A glutamate, set in a helix among leucines and a lysine, marks this site on a tail fiber assembly protein from Enterobacterales. The binder is a nanobody, numbered sequentially along its chain. All structures and outcomes here are model predictions, and none comes from experiment.

Target sequence: MAFFYSPNSNMFFDGSMVDAYKSAGSWPADAKKVSDDVFREYTGTPPSGKVRVSNGKGPEWADIPPPTKEEMVALAENEKAKLISYASEKILPLQDAIDLDMANESEVEQLSAWKRYRVLINRVDVINAPEIKWPEQPK

Starting nanobody: QVQLVESGGGLVQAGDSLRLSCAASGRFVNNYYMGWFRQAPGKERERVASISSSGVVTDYADSVKGRFTISRDNAKRTLYLQMNTLKPEDTAVYYCAAGLSNRGYYWGQGTQVTVSS

Modelled complex:
């Protein structure tokens, strides 16, 4: 079985599928045959802290670059949204129990704690990434 | 650069519990999601559990749900895996991992867990 690598796309192709790729118009013009060892190395688990990149001729392992400020902010924004959703899911049944006068003392305390938690999450300013301290969730 | 060092593996009997730890270093490690992976002899590495940067949102492989608990302590830069009700099928090298969802991962060297029947 033969394998091919496209330096321009940083992708590997199975040579047994070449006719299918050509029929679809998606066979890369720069595809070059590579050894089975190259294919297995670069399609397997990367070494720690490495990603596969193209050096214009073949695959190589490069260091993961440091995250950008924009990436850290985006990750924090996504985490904030997840935490708000999680807190809201905890609040909903507790609020129902209180609204129906069915809550026990523990549920009243938990509702207050989860609502405080959601308030604190909403106040987190993600522009401060990566220096973000997330509020501690209720126990 | 991130470095990860697992500890807490060992030989135990089925039904026992074991707690794995992963010491993490690196400027941004508290902002990464983290996870535990495992690899048994002759098998591919598989995800066991993952945890968000805040420590709140978790996900588990079906084979370990209800038995394993992932947690992290960002003040100590440590990831944990509490493994209860261990089965021989849990025998593997367990790896700590850290990364961002759209980037590669940093991996530890692994810690062996062996569960005898």
């Amino acid at each position: 079985m033969a394998f091919f690598y496209s330096p321009n796309s940083n992708m590997f192709f199975d040579g047994s599928m070449v006719d299918a790729y050509k029929s679809a118009g998606s066979w890369p013009a720069d595809a070059k045959k590579v050894s089975d060892d190259v294919f297995r190395e670069y399609t397997g688990t990367p070494p720690s802290g490495k990603v596969r990149v193209s050096n214009g001729k073949g695959p190589e392992w490069a260091d993961i670059p440091p995250p950008t400020k924009e990436e850290m902010v985006a990750l924090a924004e996504n985490e904030k949204a997840k935490l708000i959703s999680y807190a809201s899911e905890k609040i909903l049944p507790l609020q129902d129990a209180i609204d129906l006068d069915m809550a026990n003392e523990s549920e009243v305390e938990q509702l207050s704690a989860w609502k405080r938690y959601r308030v604190l999450i909403n106040r987190v300013d993600v522009i401060n990434a990566p220096e973000i301290k997330w509020p501690e969730q209720p126990k | 650069q991130v470095q990860l060092v697992e500890s807490g593996g060992g030989l135990v009997q089925a039904g026992d519990s074991l707690r794995l730890s992963c010491a993490a270093s690196g400027r941004f490690v508290n902002n990464y999601y983290m996870g535990w992976f495992r690899q048994a002899p002759g098998k591919e590495r598989e995800r066991v559990a993952s945890i968000s940067s805040s420590g709140v949102v978790t996900d588990y492989a079906d084979s370990v749900k209800g038995r394993f608990t992932i947690s992290r302590d960002n003040a100590k830069r440590t990831l944990y895996l509490q493994m209860n009700t261990l089965k021989p099928e849990d025998t593997a090298v367990y790896y700590c991992a850290a990364g961002l969802s759209n980037r590669g991962y940093y991996w530890g060297q692994g810690t062996q867990v062996t569960v005898s029947s």

The nanobody's CDR2 faces that glutamate, target E79, while CDR1 lies against target M72 and P130. CDR3 and the adjoining framework extend from target L75 to the proline-rich loop around G49. Each mutant is built on the running best and compared with it.

## Mutant 1: S54F

Binder S54, in CDR2, hydrogen-bonds to target E79 through both side chain and backbone, and touches L83 and W134. With S54F, predicted binding comes out weaker than for the running best, here the starting design. The mutant has no reliable placement on the target. Phenylalanine lacks the hydroxyl that pairs with the glutamate and may also crowd the site.

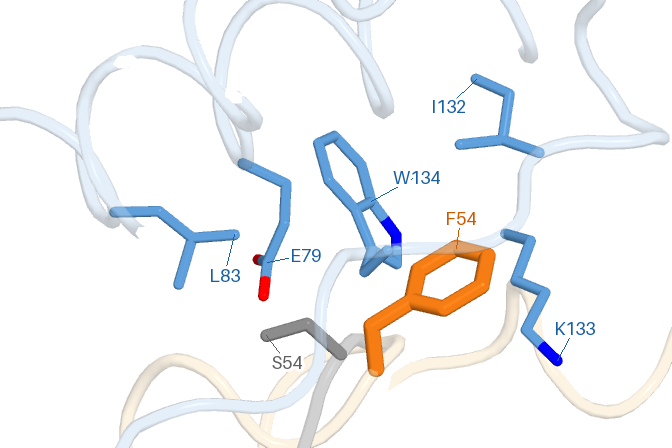
S54F laid onto the earlier pose near target E79, L83 and W134, with the old side chain gray, the new one orange and target residues blue. Each close-up shows one of several predicted models, with close polar atoms joined by dashes; the text follows the consensus of the predictions, so the two can differ.

## Mutant 2: S54G

S54G removes the serine side chain that meets target E79, L83 and W134. Versus the running best, the mutant is predicted to bind worse. Again the binding mode is uncertain. Glycine cannot crowd anything, so the missing hydroxyl is a plausible shared cause, perhaps compounded by a looser loop.

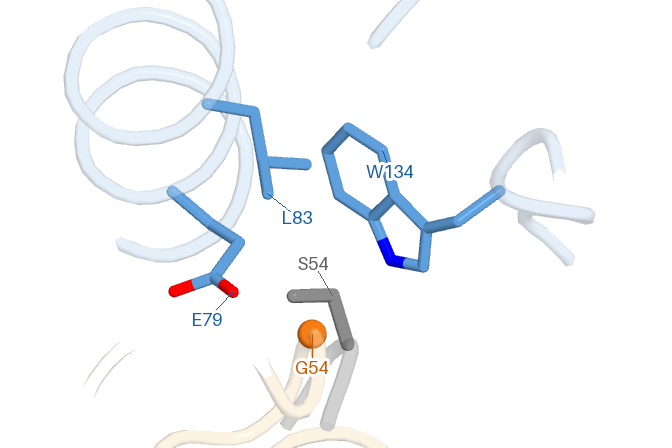
S54G with target E79, L83 and W134.

## Mutant 3: F28Y

Binder F28, in CDR1, rests against target P67, M72 and P130. When it is changed by F28Y, what follows for predicted binding is a large enhancement. Tyrosine keeps the same partners, and binder W107, in the framework, gains a hydrogen bond to the backbone of target P46. The ring still suits this nonpolar patch, but its contacts do not explain so large a gain. F28Y is carried forward.

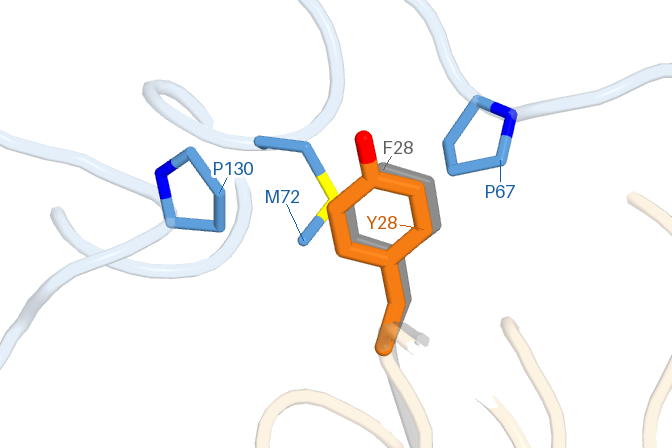
F28Y with target P67, M72 and P130.

## Mutant 4: S54T

S54T adds a methyl group to the serine that bonds to target E79 and touches L83 and W134. The expectation is that it leaves binding essentially unchanged. Threonine retains the bonds to E79 and the W134 contact, though not L83. Binder S53 now also bonds to E79, and binder Y33 meets target K82. A small hydroxyl-bearing residue appears sufficient, and the running best keeps serine.

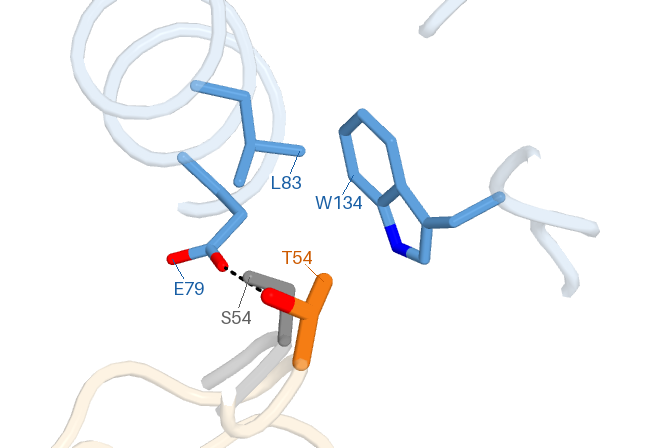
S54T with target E79, L83 and W134.

## Mutant 5: R103L

Binder R103, in CDR3, forms a salt bridge with target E71, lies against P65 and hydrogen-bonds to the backbone of P65 and P66. If R103L were made, predicted binding would be compromised. Leucine settles against target A74 and L75, and the pose shifts. Binder Y32 and Y33 find new contacts, while N31 loses target M72 and S54 loses its packing against E79 and W134. The cost may lie in this wider rearrangement, so the edit is dropped.

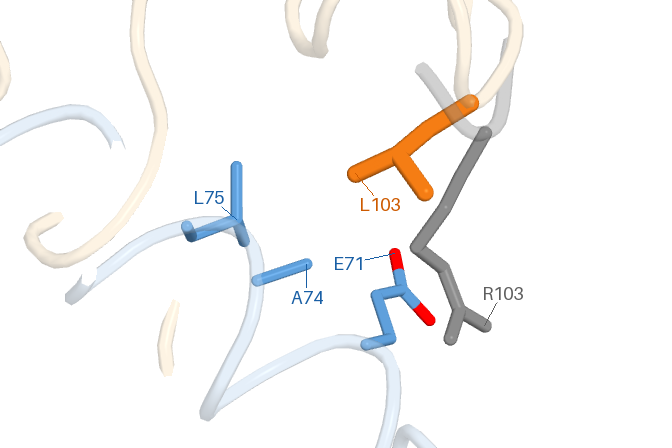
R103L with target E71, A74 and L75, the old binder laid onto the new pose.

## Mutant 6: R103V

R103V replaces the same arginine, the partner of target E71, P65 and P66. With this edit, computed binding comes out about equal to the running best. Valine touches target I64, and binder Y33 picks up target K82. The salt bridge thus seems dispensable, which points to the shifted pose as leucine's problem. Arginine is retained.

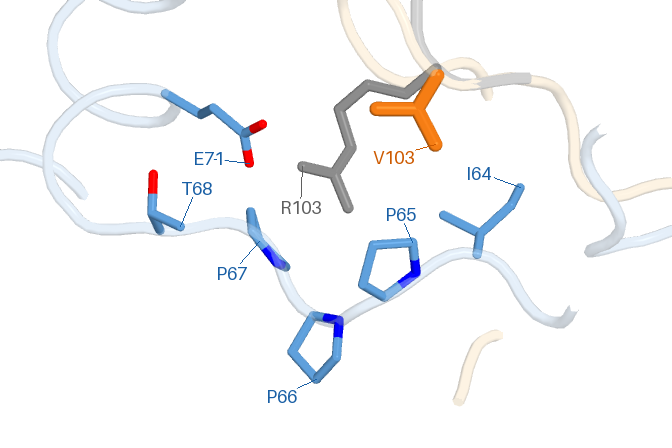
R103V with target I64, P65, P66 and E71.

## Mutant 7: Y106D

Binder Y106, in CDR3, covers target G49 and I64. Versus the running best, Y106D is predicted to bind far worse. Aspartate scarcely reaches either residue. Binder Y105 also loses its backbone hydrogen bond with G49, and W107 loses its T45 contact and its bond to P46. A short, charged side chain is a poor match for this nonpolar surface, and the ring probably helps hold its neighbours against the target loop.

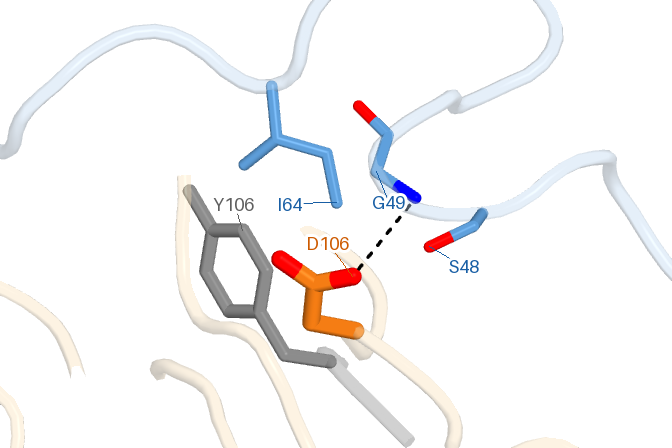
Y106D with target S48, G49 and I64.

## Mutant 8: L100I

Binder L100, in CDR3, touches target L75 in the running best. The change L100I has no appreciable net effect on modelled binding. Isoleucine keeps L75 and also reaches P67. Either branched hydrocarbon seems to suit this nonpolar spot, and leucine stays.

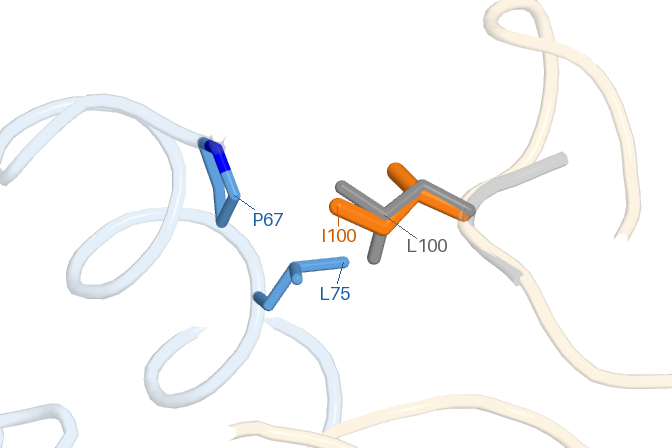
L100I with target P67 and L75.

## Mutant 9: V56Y

Binder V56, in CDR2, sits against target L83, Y86 and Q137. V56Y is expected to leave binding about where it is. Tyrosine gives up L83 and Y86, lies along E136 and Q137, and hydrogen-bonds to the Q137 backbone. The new contacts may simply offset the lost ones, and the edit is not kept.

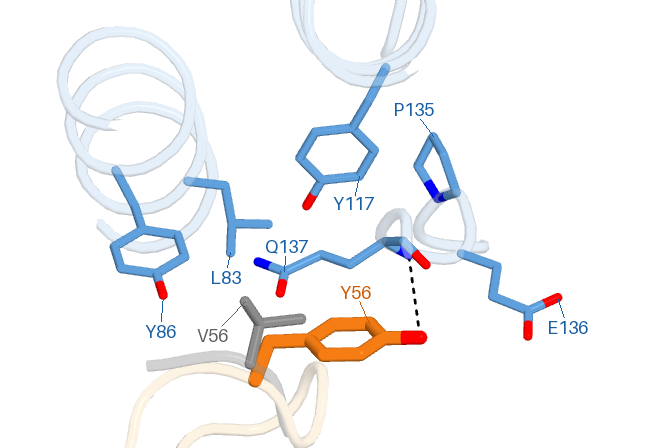
V56Y with target L83, Y86, E136 and Q137.

## Mutant 10: V57F

Binder V57, also in CDR2, touches only target K82. If V57F were made, binding would be improved, according to the prediction. Phenylalanine spreads over target E79, K82, L83 and Y86. Elsewhere, binder L100 takes over the P67 contact from Y28, and V56 loses Q137. The larger side chain probably buries a stretch of helix that valine leaves open. V57F joins F28Y in the running best.

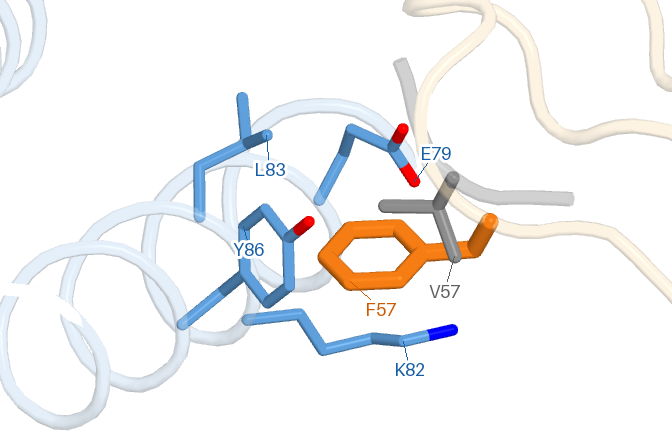
V57F with target E79, K82, L83 and Y86.

## Mutant 11: N31S

Binder N31, in CDR1, touches target M72 and P130 and hydrogen-bonds to the P130 backbone. With N31S, predicted binding comes out about level with the running best. Serine only grazes these residues, while binder Y28 regains P67. The asparagine's contacts may contribute little, or their loss may be compensated. N31 remains.

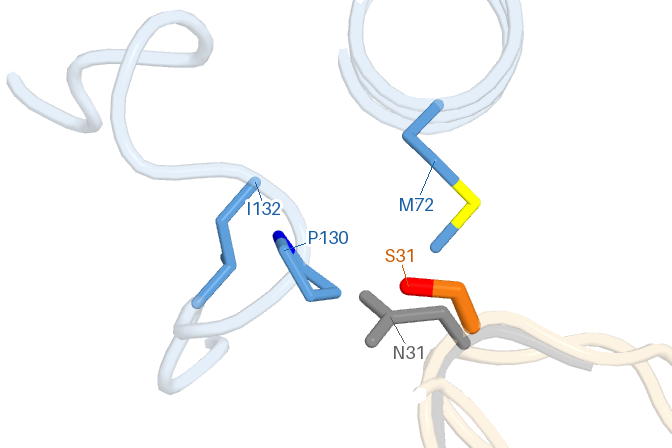
N31S with target M72, P130 and I132.

## Mutant 12: S101E

Binder S101, in CDR3, has no consistent partner on the target. Versus the running best, S101E is computed to bind about equally well. Glutamate finds no lasting partner either, so its charge presumably faces solvent. The edit is not adopted.

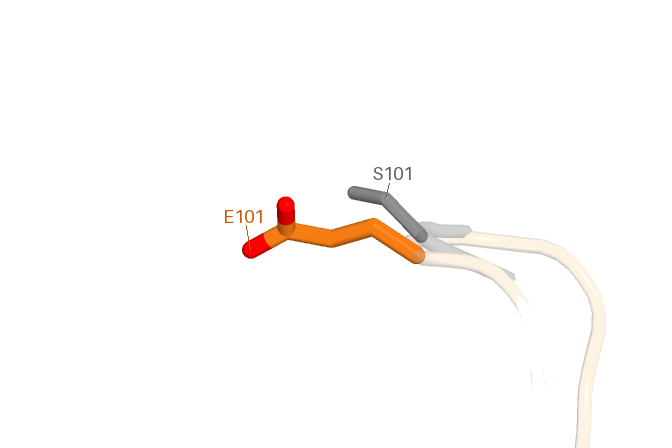
S101E, with no target residue close enough to be drawn.

## Mutant 13: F57L

Binder F57 spans target E79, K82, L83 and Y86. When it is changed by F57L, little net effect on predicted binding follows. Leucine loses E79 but holds the others, while binder V56 regains Q137 and R103 packs against P65. Nonpolar reach beyond that of valine seems to matter more than aromaticity. The running best keeps phenylalanine.

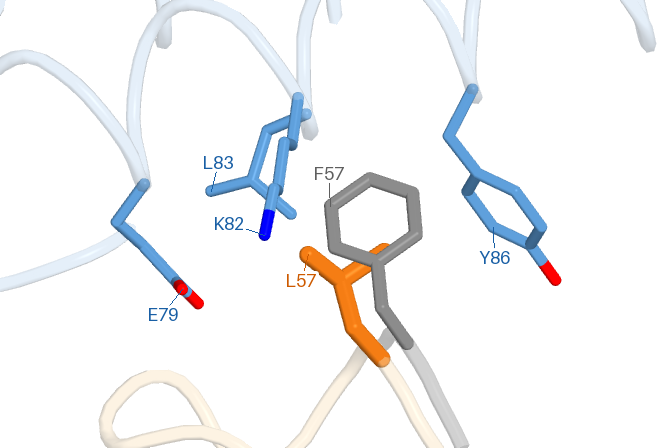
F57L with target E79, K82, L83 and Y86.

## Mutant 14: S54M

S54M puts a long, flexible side chain in place of the serine that bonds to target E79 beside L83 and W134. The prediction is that it weakens binding. Methionine touches the same residues but makes no hydrogen bond to E79. Binder S52 loses its own bond to E79, and F57 and N31 lose contact with E79 and P130, respectively. New contacts from binder Y33 and V56 do not make up the difference. As with phenylalanine and glycine, the absent hydroxyl is the likely cause.

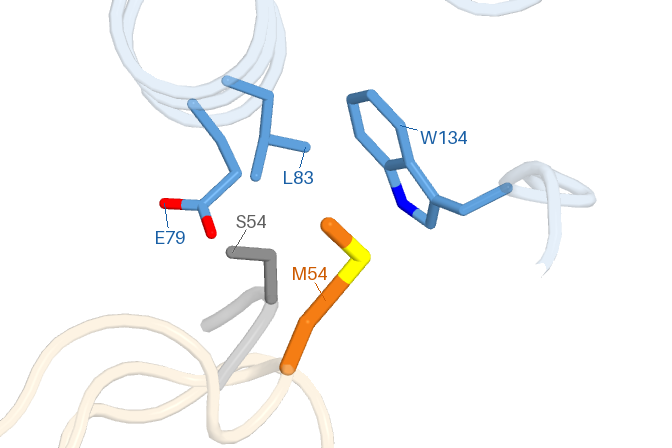
S54M with target E79, L83 and W134.

## Mutant 15: S52D

Binder S52, in CDR2, donates a hydrogen bond to target E79. If S52D were made, binding would be expected to suffer severely. The mutant cannot be placed on the target with any certainty. Aspartate replaces a donor with a negative charge beside the glutamate, so repulsion is a reasonable inference.

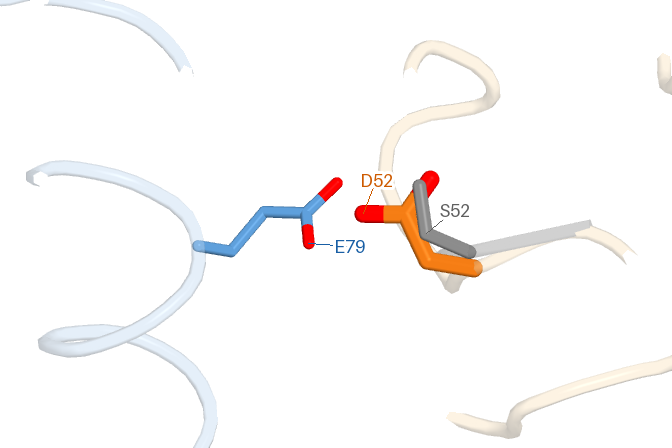
S52D laid onto the earlier pose, with target E79.

## What the predictions favor

The best design overall is F28Y+V57F, predicted to bind far better than the start, with an interface modelled at moderate confidence.

Final nanobody: QVQLVESGGGLVQAGDSLRLSCAASGRYVNNYYMGWFRQAPGKERERVASISSSGVFTDYADSVKGRFTISRDNAKRTLYLQMNTLKPEDTAVYYCAAGLSNRGYYWGQGTQVTVSS

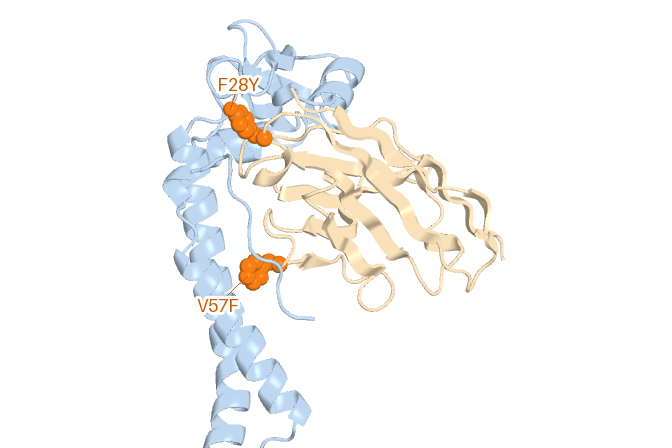
The final complex, with the target pale blue, the binder pale orange and the side chains that differ from the start as orange spheres.

The predictions favor small hydrogen-bond donors around target E79: serine at binder position 52, and serine or threonine at 54. Beside them, position 57 does best with phenylalanine or leucine covering target K82, L83 and Y86. Tyrosine is preferred over phenylalanine at 28, against target P130, although the reason is unclear. At the other end of the interface, binder Y106 covers target G49 and I64 and appears to support the hydrogen bonds of Y105 and W107.

Binder positions 31, 56, 100 and 101 each tolerate the one substitution tried, and 103 accepts valine despite losing its salt bridge. The changes to avoid, by these predictions, are aspartate at 52 or 106, loss of the hydroxyl at 54, and leucine at 103.